The starting design is a 74-residue minibinder that lays three strands and their nearby loops against a SnoaL-like domain-containing protein from Streptomycetaceae.

Target sequence: MSRTPQQIFESYVHAGALTRNAAALAEQFTEDGVFELPLMPPGAALPRRMVGREEIRDAMAAYYERQAKDQRAPNLEKSGFVLHTTADPDVFIAEIDTVFDGDGDGEGGAADEGGSGGRDVTVSLVQIFRIRDGKIARLRDYFAPELTG

Starting binder: SRERRAAILAAIRSPDARAQVARNYEPEVVEEGMAILDGVRDPDDIDIRASKFGSYLYVQFRRNGRWWIFRLDQ

In silico complex, binder last:
């Protein structure tokens, strides 16, 4: 019944970053779940705080639609994460490195040469998850918008 | 490499892999993605890769300016 931090994180990252499915992402949260981005400046692409599945779905859908113009796939072979448990069994922390191949073109040559067009881009961030009933009750995503362009 | 692409195609087309993908995605997504993969005759004609990420194996491929990702349960 109880999902582990690894299971919760992997479902979350699959629904969000890997598939960009806002509805599936919102379902990873409790009905009253809170998604925060403390480092987001005013007027940025995402708000600092979204409360409840409906707000999360709507804001993330708009964000993913804008991001669809950048069609680079993450390079999962070079990407990774590390999960840290805490003294609070309902809280865990993820350190995440997402690598995007430096070649902006999806040619077969890029797959063969490991992204030889330009330098890979690594987006690194920390997320703090609070869990209730196997769902995310609160996520604080310390994503730094300057690094993502 | 051509050899690696052929191995990935064989793996993702297997009955076991198809069943795993069907459990993790909407039927329409599975049908469309598998039709693309099944239509490949020459491994060099598709940008496809497989990698472990966390607990899962992921197959990523690109078609028509769009990338796809299928997670295998293990």
């Amino acid at each position: 019944m109880s999902r582990t931090p690894q299971q919760i994180f992997e479902s979350y990252v699959h629904a969000g970053a890997l598939t960009r499915n806002a509805a599936a992402l919102a379902e990873q949260f409790t009905e009253d779940g809170v998604f925060e981005l403390p480092l987001m400046p005013p007027g940025a692409a995402l708000p600092r705080r979204m409360v409840g599945r409906e707000e999360i779905r709507d804001a993330m859908a708009a964000y993913y639609e804008r991001q669809a113009k950048d069609q680079r796939a993450p390079n999962l072979e070079k990407s990774g994460f590390v999960l840290h448990t805490t003294a609070d069994p309902d809280v865990f922390i993820a350190e995440i490195d997402t690598v995007f191949d430096g070649d902006g073109d999806g040619e077969g040559g890029a797959a063969d040469e490991g992204g030889s067009g330009g330098r890979d881009v690594t987006v690194s961030l920390v997320q703090i998850f609070r869990i209730r009933d196997g769902k995310i009750a609160r996520l604080r995503d310390y994503f730094a918008p300057e690094l993502t362009g | 490499s051509r050899e690696r692409r052929a191995a990935i195609l064989a793996a993702i087309r297997s009955p076991d892999a198809r069943a795993q993908v069907a459990r993790n995605y909407e039927p329409e997504v599975v049908e469309e993605g598998m039709a693309i993969l099944d239509g490949v005759r020459d491994p060099d004609d598709i940008d496809i890769r497989a990698s472990k990420f966390g607990s899962y194996l992921y197959v990523q491929f690109r078609r028509n300016g769009r990338w796809w990702i299928f997670r295998l349960d293990q």

On the binder's first strand, F53 rests against target L76, S79, G80 and F81. On the second, Y58 spans target L18 and L76, while on the third, W67 lies along target A73 and P74. Binder loop residues Y25 and S55 hydrogen-bond to H14 and E10, respectively, on a target helix.

All structures and binding outcomes here are computed predictions, not measurements. Each design adds mutations to the best binder so far, called the parent sequence.

## Design 1: R49K, Y56N

Q: What happens with R49K on the first strand and Y56N on the second?

A: Predicted binding is about the same, and the parent sequence stays. Lysine preserves arginine's salt bridge to target D101, while asparagine replaces tyrosine's packing against target E10 with a hydrogen bond. Both partners remain engaged, which may explain the tolerance.

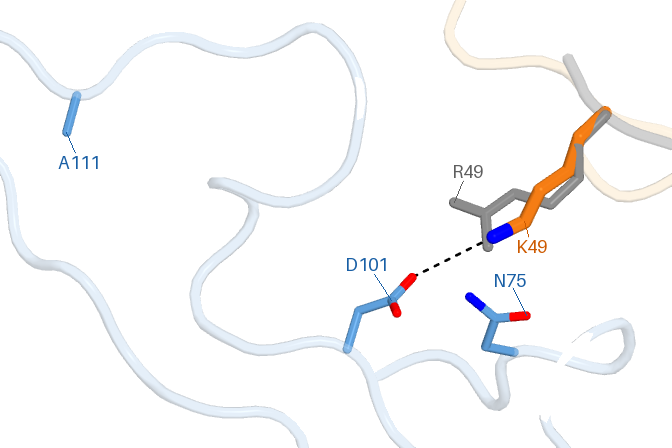
R49K near target N75, D101 and A111, with the old side chain gray, the new one orange and target residues blue. In every panel, a dashed line is a polar contact in that particular model; the text counts only contacts that most of the models share.

## Design 2: R49Q, Q60F, I69N

Q: What if each strand takes a mutation: R49Q, Q60F and I69N?

A: The design is predicted to bind far more weakly and is dropped. In the parent sequence, R49 pairs with target D101, Q60 hydrogen-bonds to the backbone of target P74, and I69 touches target L18. The mutant cannot be placed reliably, so its contacts are unknown, and no single mutation can be blamed.

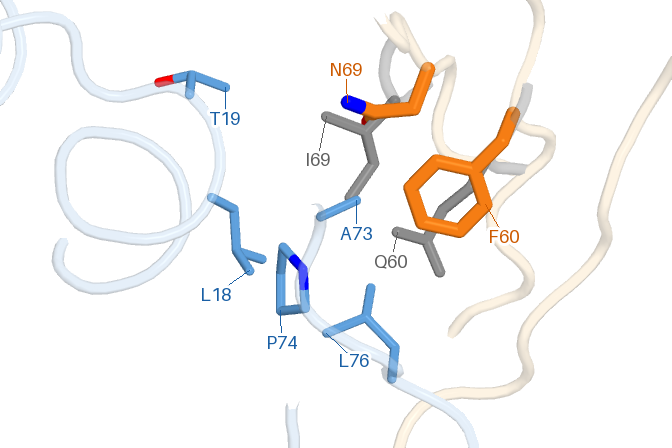
I69N and Q60F overlaid on the parent's pose, near target L18, P74 and L76.

## Design 3: G65S, I69Y, R71M

Q: How does the loop mutation G65S fare with I69Y and R71M on the third strand?

A: Modelled binding weakens, so none is kept. Y69 reaches target L76 as well as L18, and position 65 merely shifts a glancing contact from target Q71 to A68. Methionine, however, loses arginine's packing against target H14, one plausible cost among the three changes.

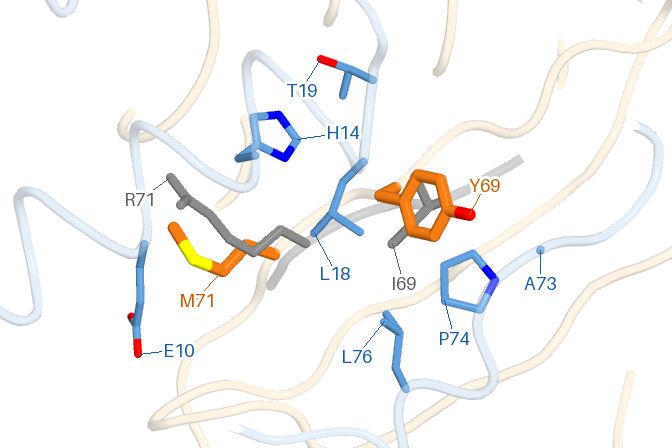
I69Y and R71M near target H14, L18 and L76.

## Design 4: E26R

Q: Does reversing a loop charge with E26R matter?

A: It makes little difference to predicted binding, and the parent sequence stands. Glutamate has no lasting target contact here, and arginine only grazes target N21.

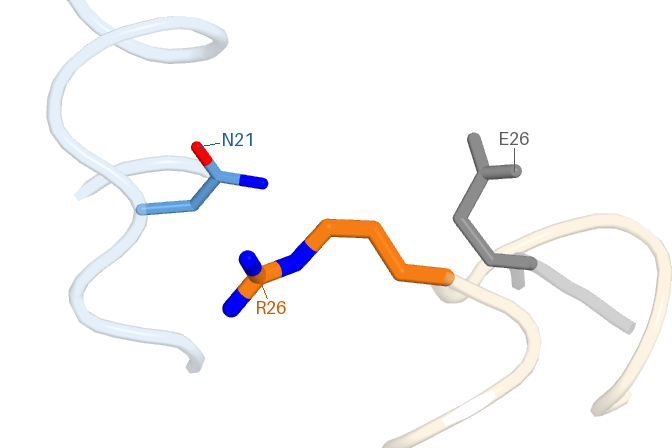
E26R beside target N21.

## Design 5: G54S

Q: What does G54S do in the turn between the first two strands?

A: This design is predicted to bind more weakly and is set aside. Glycine only brushes target Q6, E10 and F81, whereas serine presses against the latter two and hydrogen-bonds to E10. But binder Y25 loses its hydrogen bond to target H14, and binder F53 loses contact with target G80. The added side chain may nudge the binder out of position.

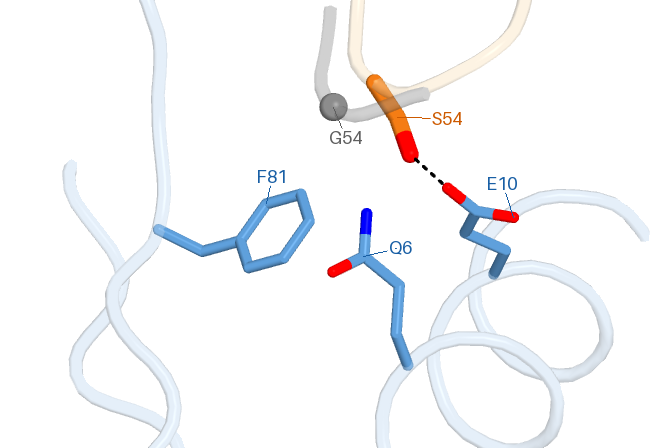
G54S near target Q6, E10 and F81.

## Design 6: K52G, S55R

Q: How about K52G on the first strand with S55R in the turn?

A: Weaker binding is predicted, and neither carries forward. Arginine keeps the backbone hydrogen bond to target E10 and trades serine's side-chain bond for packing and a salt bridge. Position 52 hardly reaches target L76 either way. Glycine may loosen the strand, or arginine may fit the turn poorly; the contacts do not settle it.

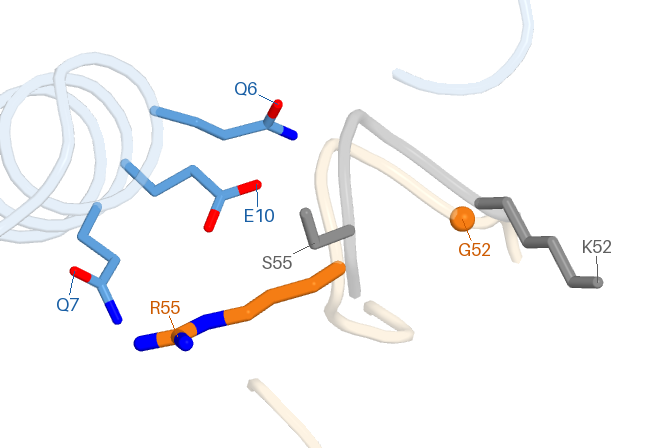
S55R and K52G with target Q6, Q7 and E10.

## Design 7: R4E, R41K, I69T

Q: What follows from R4E in the first helix, R41K in a loop and I69T on the third strand?

A: Computed binding holds level, leaving the parent sequence in place. Positions 4 and 41 make no persistent target contact before or after. Threonine, branched like isoleucine, still nestles against target L18 and adds a hydrogen bond to its backbone.

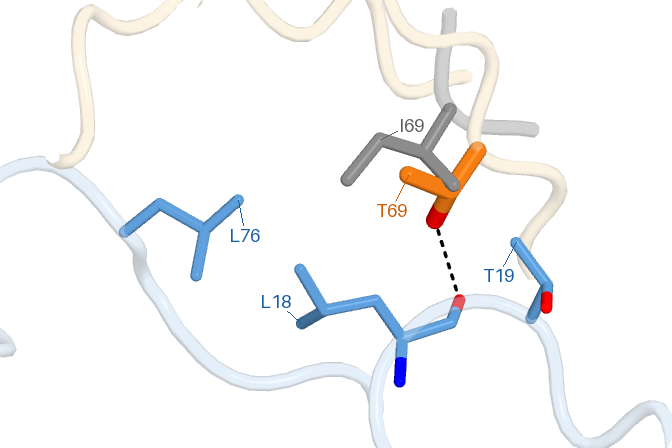
I69T near target L18, T19 and L76.

## Design 8: Y25Q, R49V, Q60F

Q: Suppose the loop mutation Y25Q joins R49V and Q60F on the strands?

A: Predicted binding is much weaker, and the design is discarded. No dependable complex emerges to show whether Q25 keeps tyrosine's hold on target H14. Valine cannot form the salt bridge to target D101, nor can a phenylalanine side chain hydrogen-bond to target P74. Design 2 also removes both capabilities, suggesting that at least one matters.

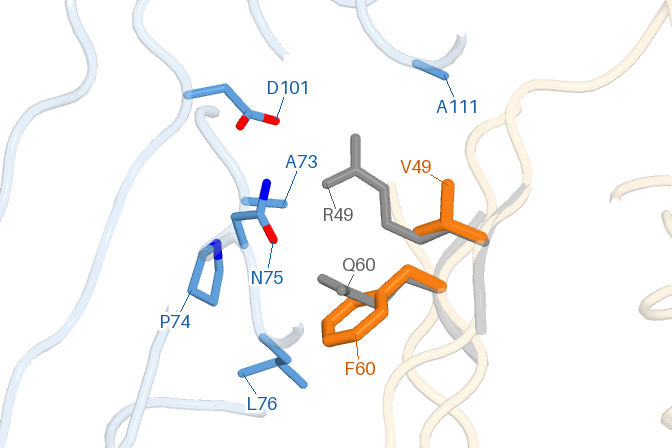
Q60F and R49V overlaid on the parent's pose, near target P74, L76 and D101.

## Design 9: Y58F

Q: What comes of removing a hydroxyl from the second strand with Y58F?

A: The design is predicted to bind more tightly and becomes the parent sequence. Both rings sit against target L18 and L76. These leucines are nonpolar, so phenylalanine probably preserves the packing while avoiding the cost of burying a polar group.

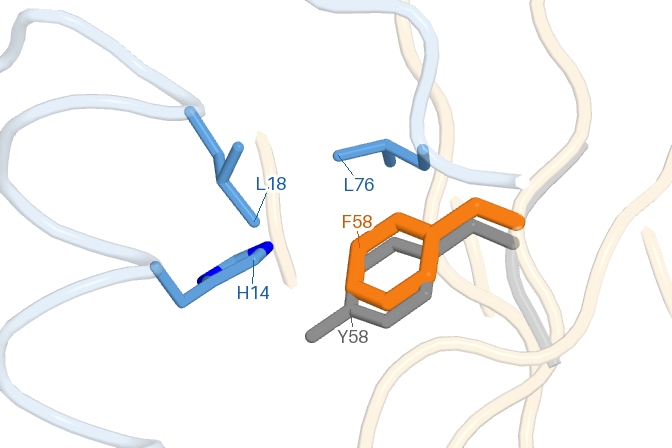
Y58F near target H14, L18 and L76.

## Design 10: A19E, Y25E, M34Y

Q: What about A19E and M34Y in the second and third helices, with Y25E in the loop between them?

A: Tighter binding is predicted, and all three enter the parent sequence. E25 keeps a hydrogen bond to target H14 but gives up tyrosine's packing against target H14 and T19. Its neighbour E26 gains a hydrogen bond to target N21. Positions 19 and 34 have no stable target contact in either design. The loop may settle more favorably, but the credit belongs to the set.

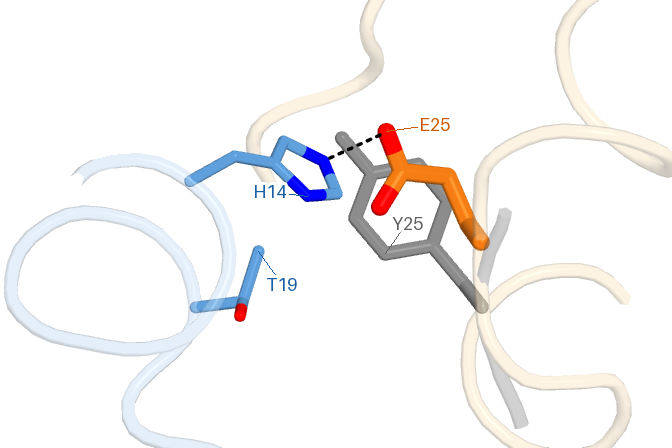
Y25E near target H14 and T19.

## Design 11: F58V

Q: How does a smaller nonpolar residue, F58V, do on the second strand?

A: Modelled binding falls sharply, so F58 stays. The ring bridges target L18 and L76, while the valine design finds no convincing placement. Valine is probably too short to span the two leucines.

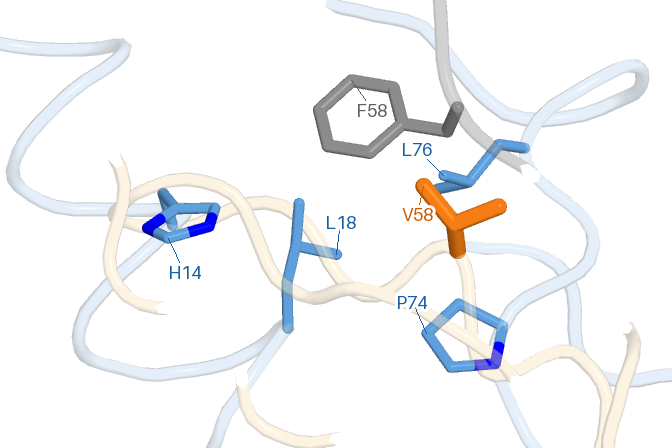
F58V overlaid on the parent's pose, near target L18 and L76.

## Design 12: F53I

Q: What does F53I do on the first strand?

A: It is predicted to bind far more weakly and is not kept. Phenylalanine covers target L76, S79, G80 and F81; with isoleucine, the binder's position becomes uncertain. A flat ring may lie against the backbone around target G80 in a way a branched chain cannot.

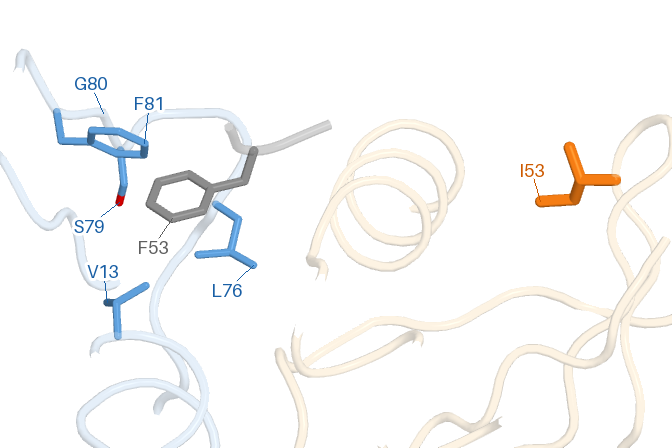
F53I overlaid on the parent's pose, near target L76, S79, G80 and F81.

## Design 13: E25D

Q: Does shortening a loop side chain with E25D change anything?

A: Expected binding is essentially unchanged, and E25 remains. Aspartate gives up the hydrogen bond to target H14 and leans on target T19, while binder I69 gains contact with target P74. That hydrogen bond appears replaceable.

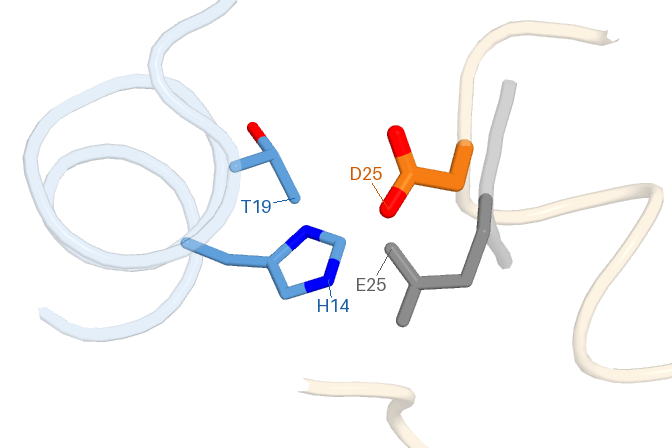
E25D near target H14 and T19.

## Design 14: S55M

Q: What if the turn takes a longer, nonpolar side chain through S55M?

A: The design is predicted to bind more weakly, so serine stays. Methionine lies against target Q6, Q7 and E10 and keeps the backbone bond to E10, and binder I69 gains contact with target P74. Serine's side-chain hydrogen bonds to target Q6 and E10 disappear, however, and the extra packing apparently does not compensate.

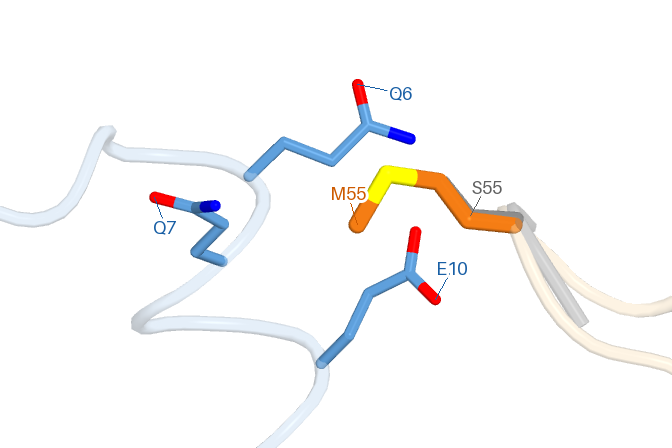
S55M near target Q6, Q7 and E10.

## Design 15: E26R, K52R

Q: How does E26R fare in the current loop, paired with K52R on the first strand?

A: Together they are predicted to bind more tightly, giving a new parent sequence. R26 exchanges glutamate's hydrogen bond to target N21 for packing there and bonds to the backbone of target T19. Binder E25 shifts from target H14 to T19, while binder N24 gains contact with target H14 and binder W67 with target R20. Position 52 still only skims target L76. Since E26R alone is neutral in design 4, the gain may depend on the intervening mutations or on K52R.

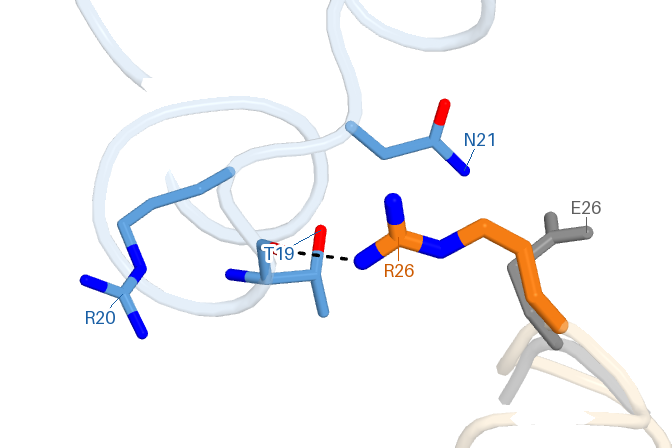
E26R near target T19, R20 and N21.

## Design 16: E25R, F53V

Q: What results from E25R in the loop and F53V on the first strand?

A: Predicted binding drops steeply, and both are rejected. In the parent sequence, E25 touches target T19 and F53 covers the patch around target G80; the mutant yields no trustworthy arrangement to compare. Design 12 makes the lost ring the likelier cause, though E25R may contribute.

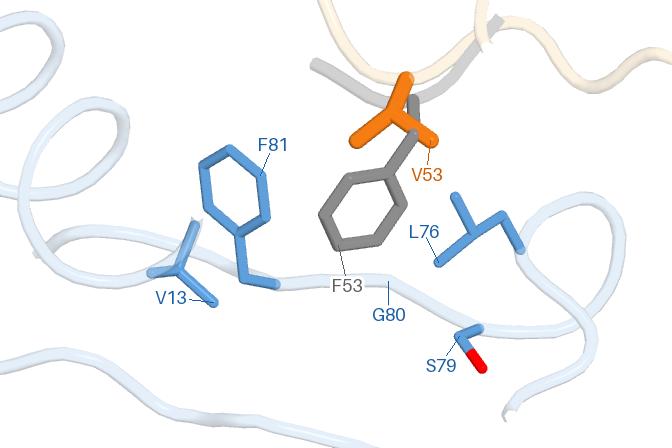
F53V overlaid on the parent's pose, near target L76, S79, G80 and F81.

## What the predictions favor

Design 15 is the best overall. It carries A19E, Y25E, E26R, M34Y, K52R and Y58F, has a confidently modelled interface, and is predicted to bind far more tightly than the starting design.

Final binder: SRERRAAILAAIRSPDAREQVARNERPEVVEEGYAILDGVRDPDDIDIRASRFGSYLFVQFRRNGRWWIFRLDQ

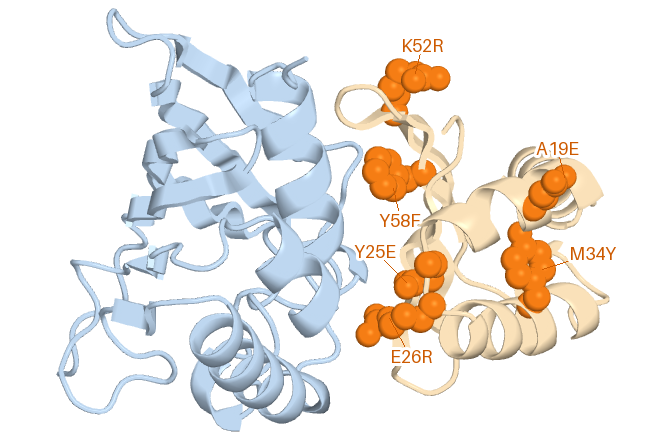
The final complex, with the target pale blue, the binder pale orange and side chains that differ from the start as orange spheres.

The predictions favor two aromatic anchors on the binder: F53 against target L76 and S79 through F81, and F58 across target L18 and L76. Smaller branched residues fare very poorly at both, and phenylalanine outperforms tyrosine at 58. In the turn, they favor glycine at 54 and a small hydrogen-bonding serine at 55, facing target Q6 and E10. Designs with larger residues there add contacts yet lose predicted affinity.

Around this core, the favored designs keep a positive charge at 49 for target D101 and glutamine at 60 for the target backbone near P74; removing both is best avoided. They also retain W67 along target R72 through P74 and R71 against target H14, though neither is tested alone. The binder loop facing target T19 and N21 is more adaptable, and does best with E25 and R26 alongside the other retained mutations.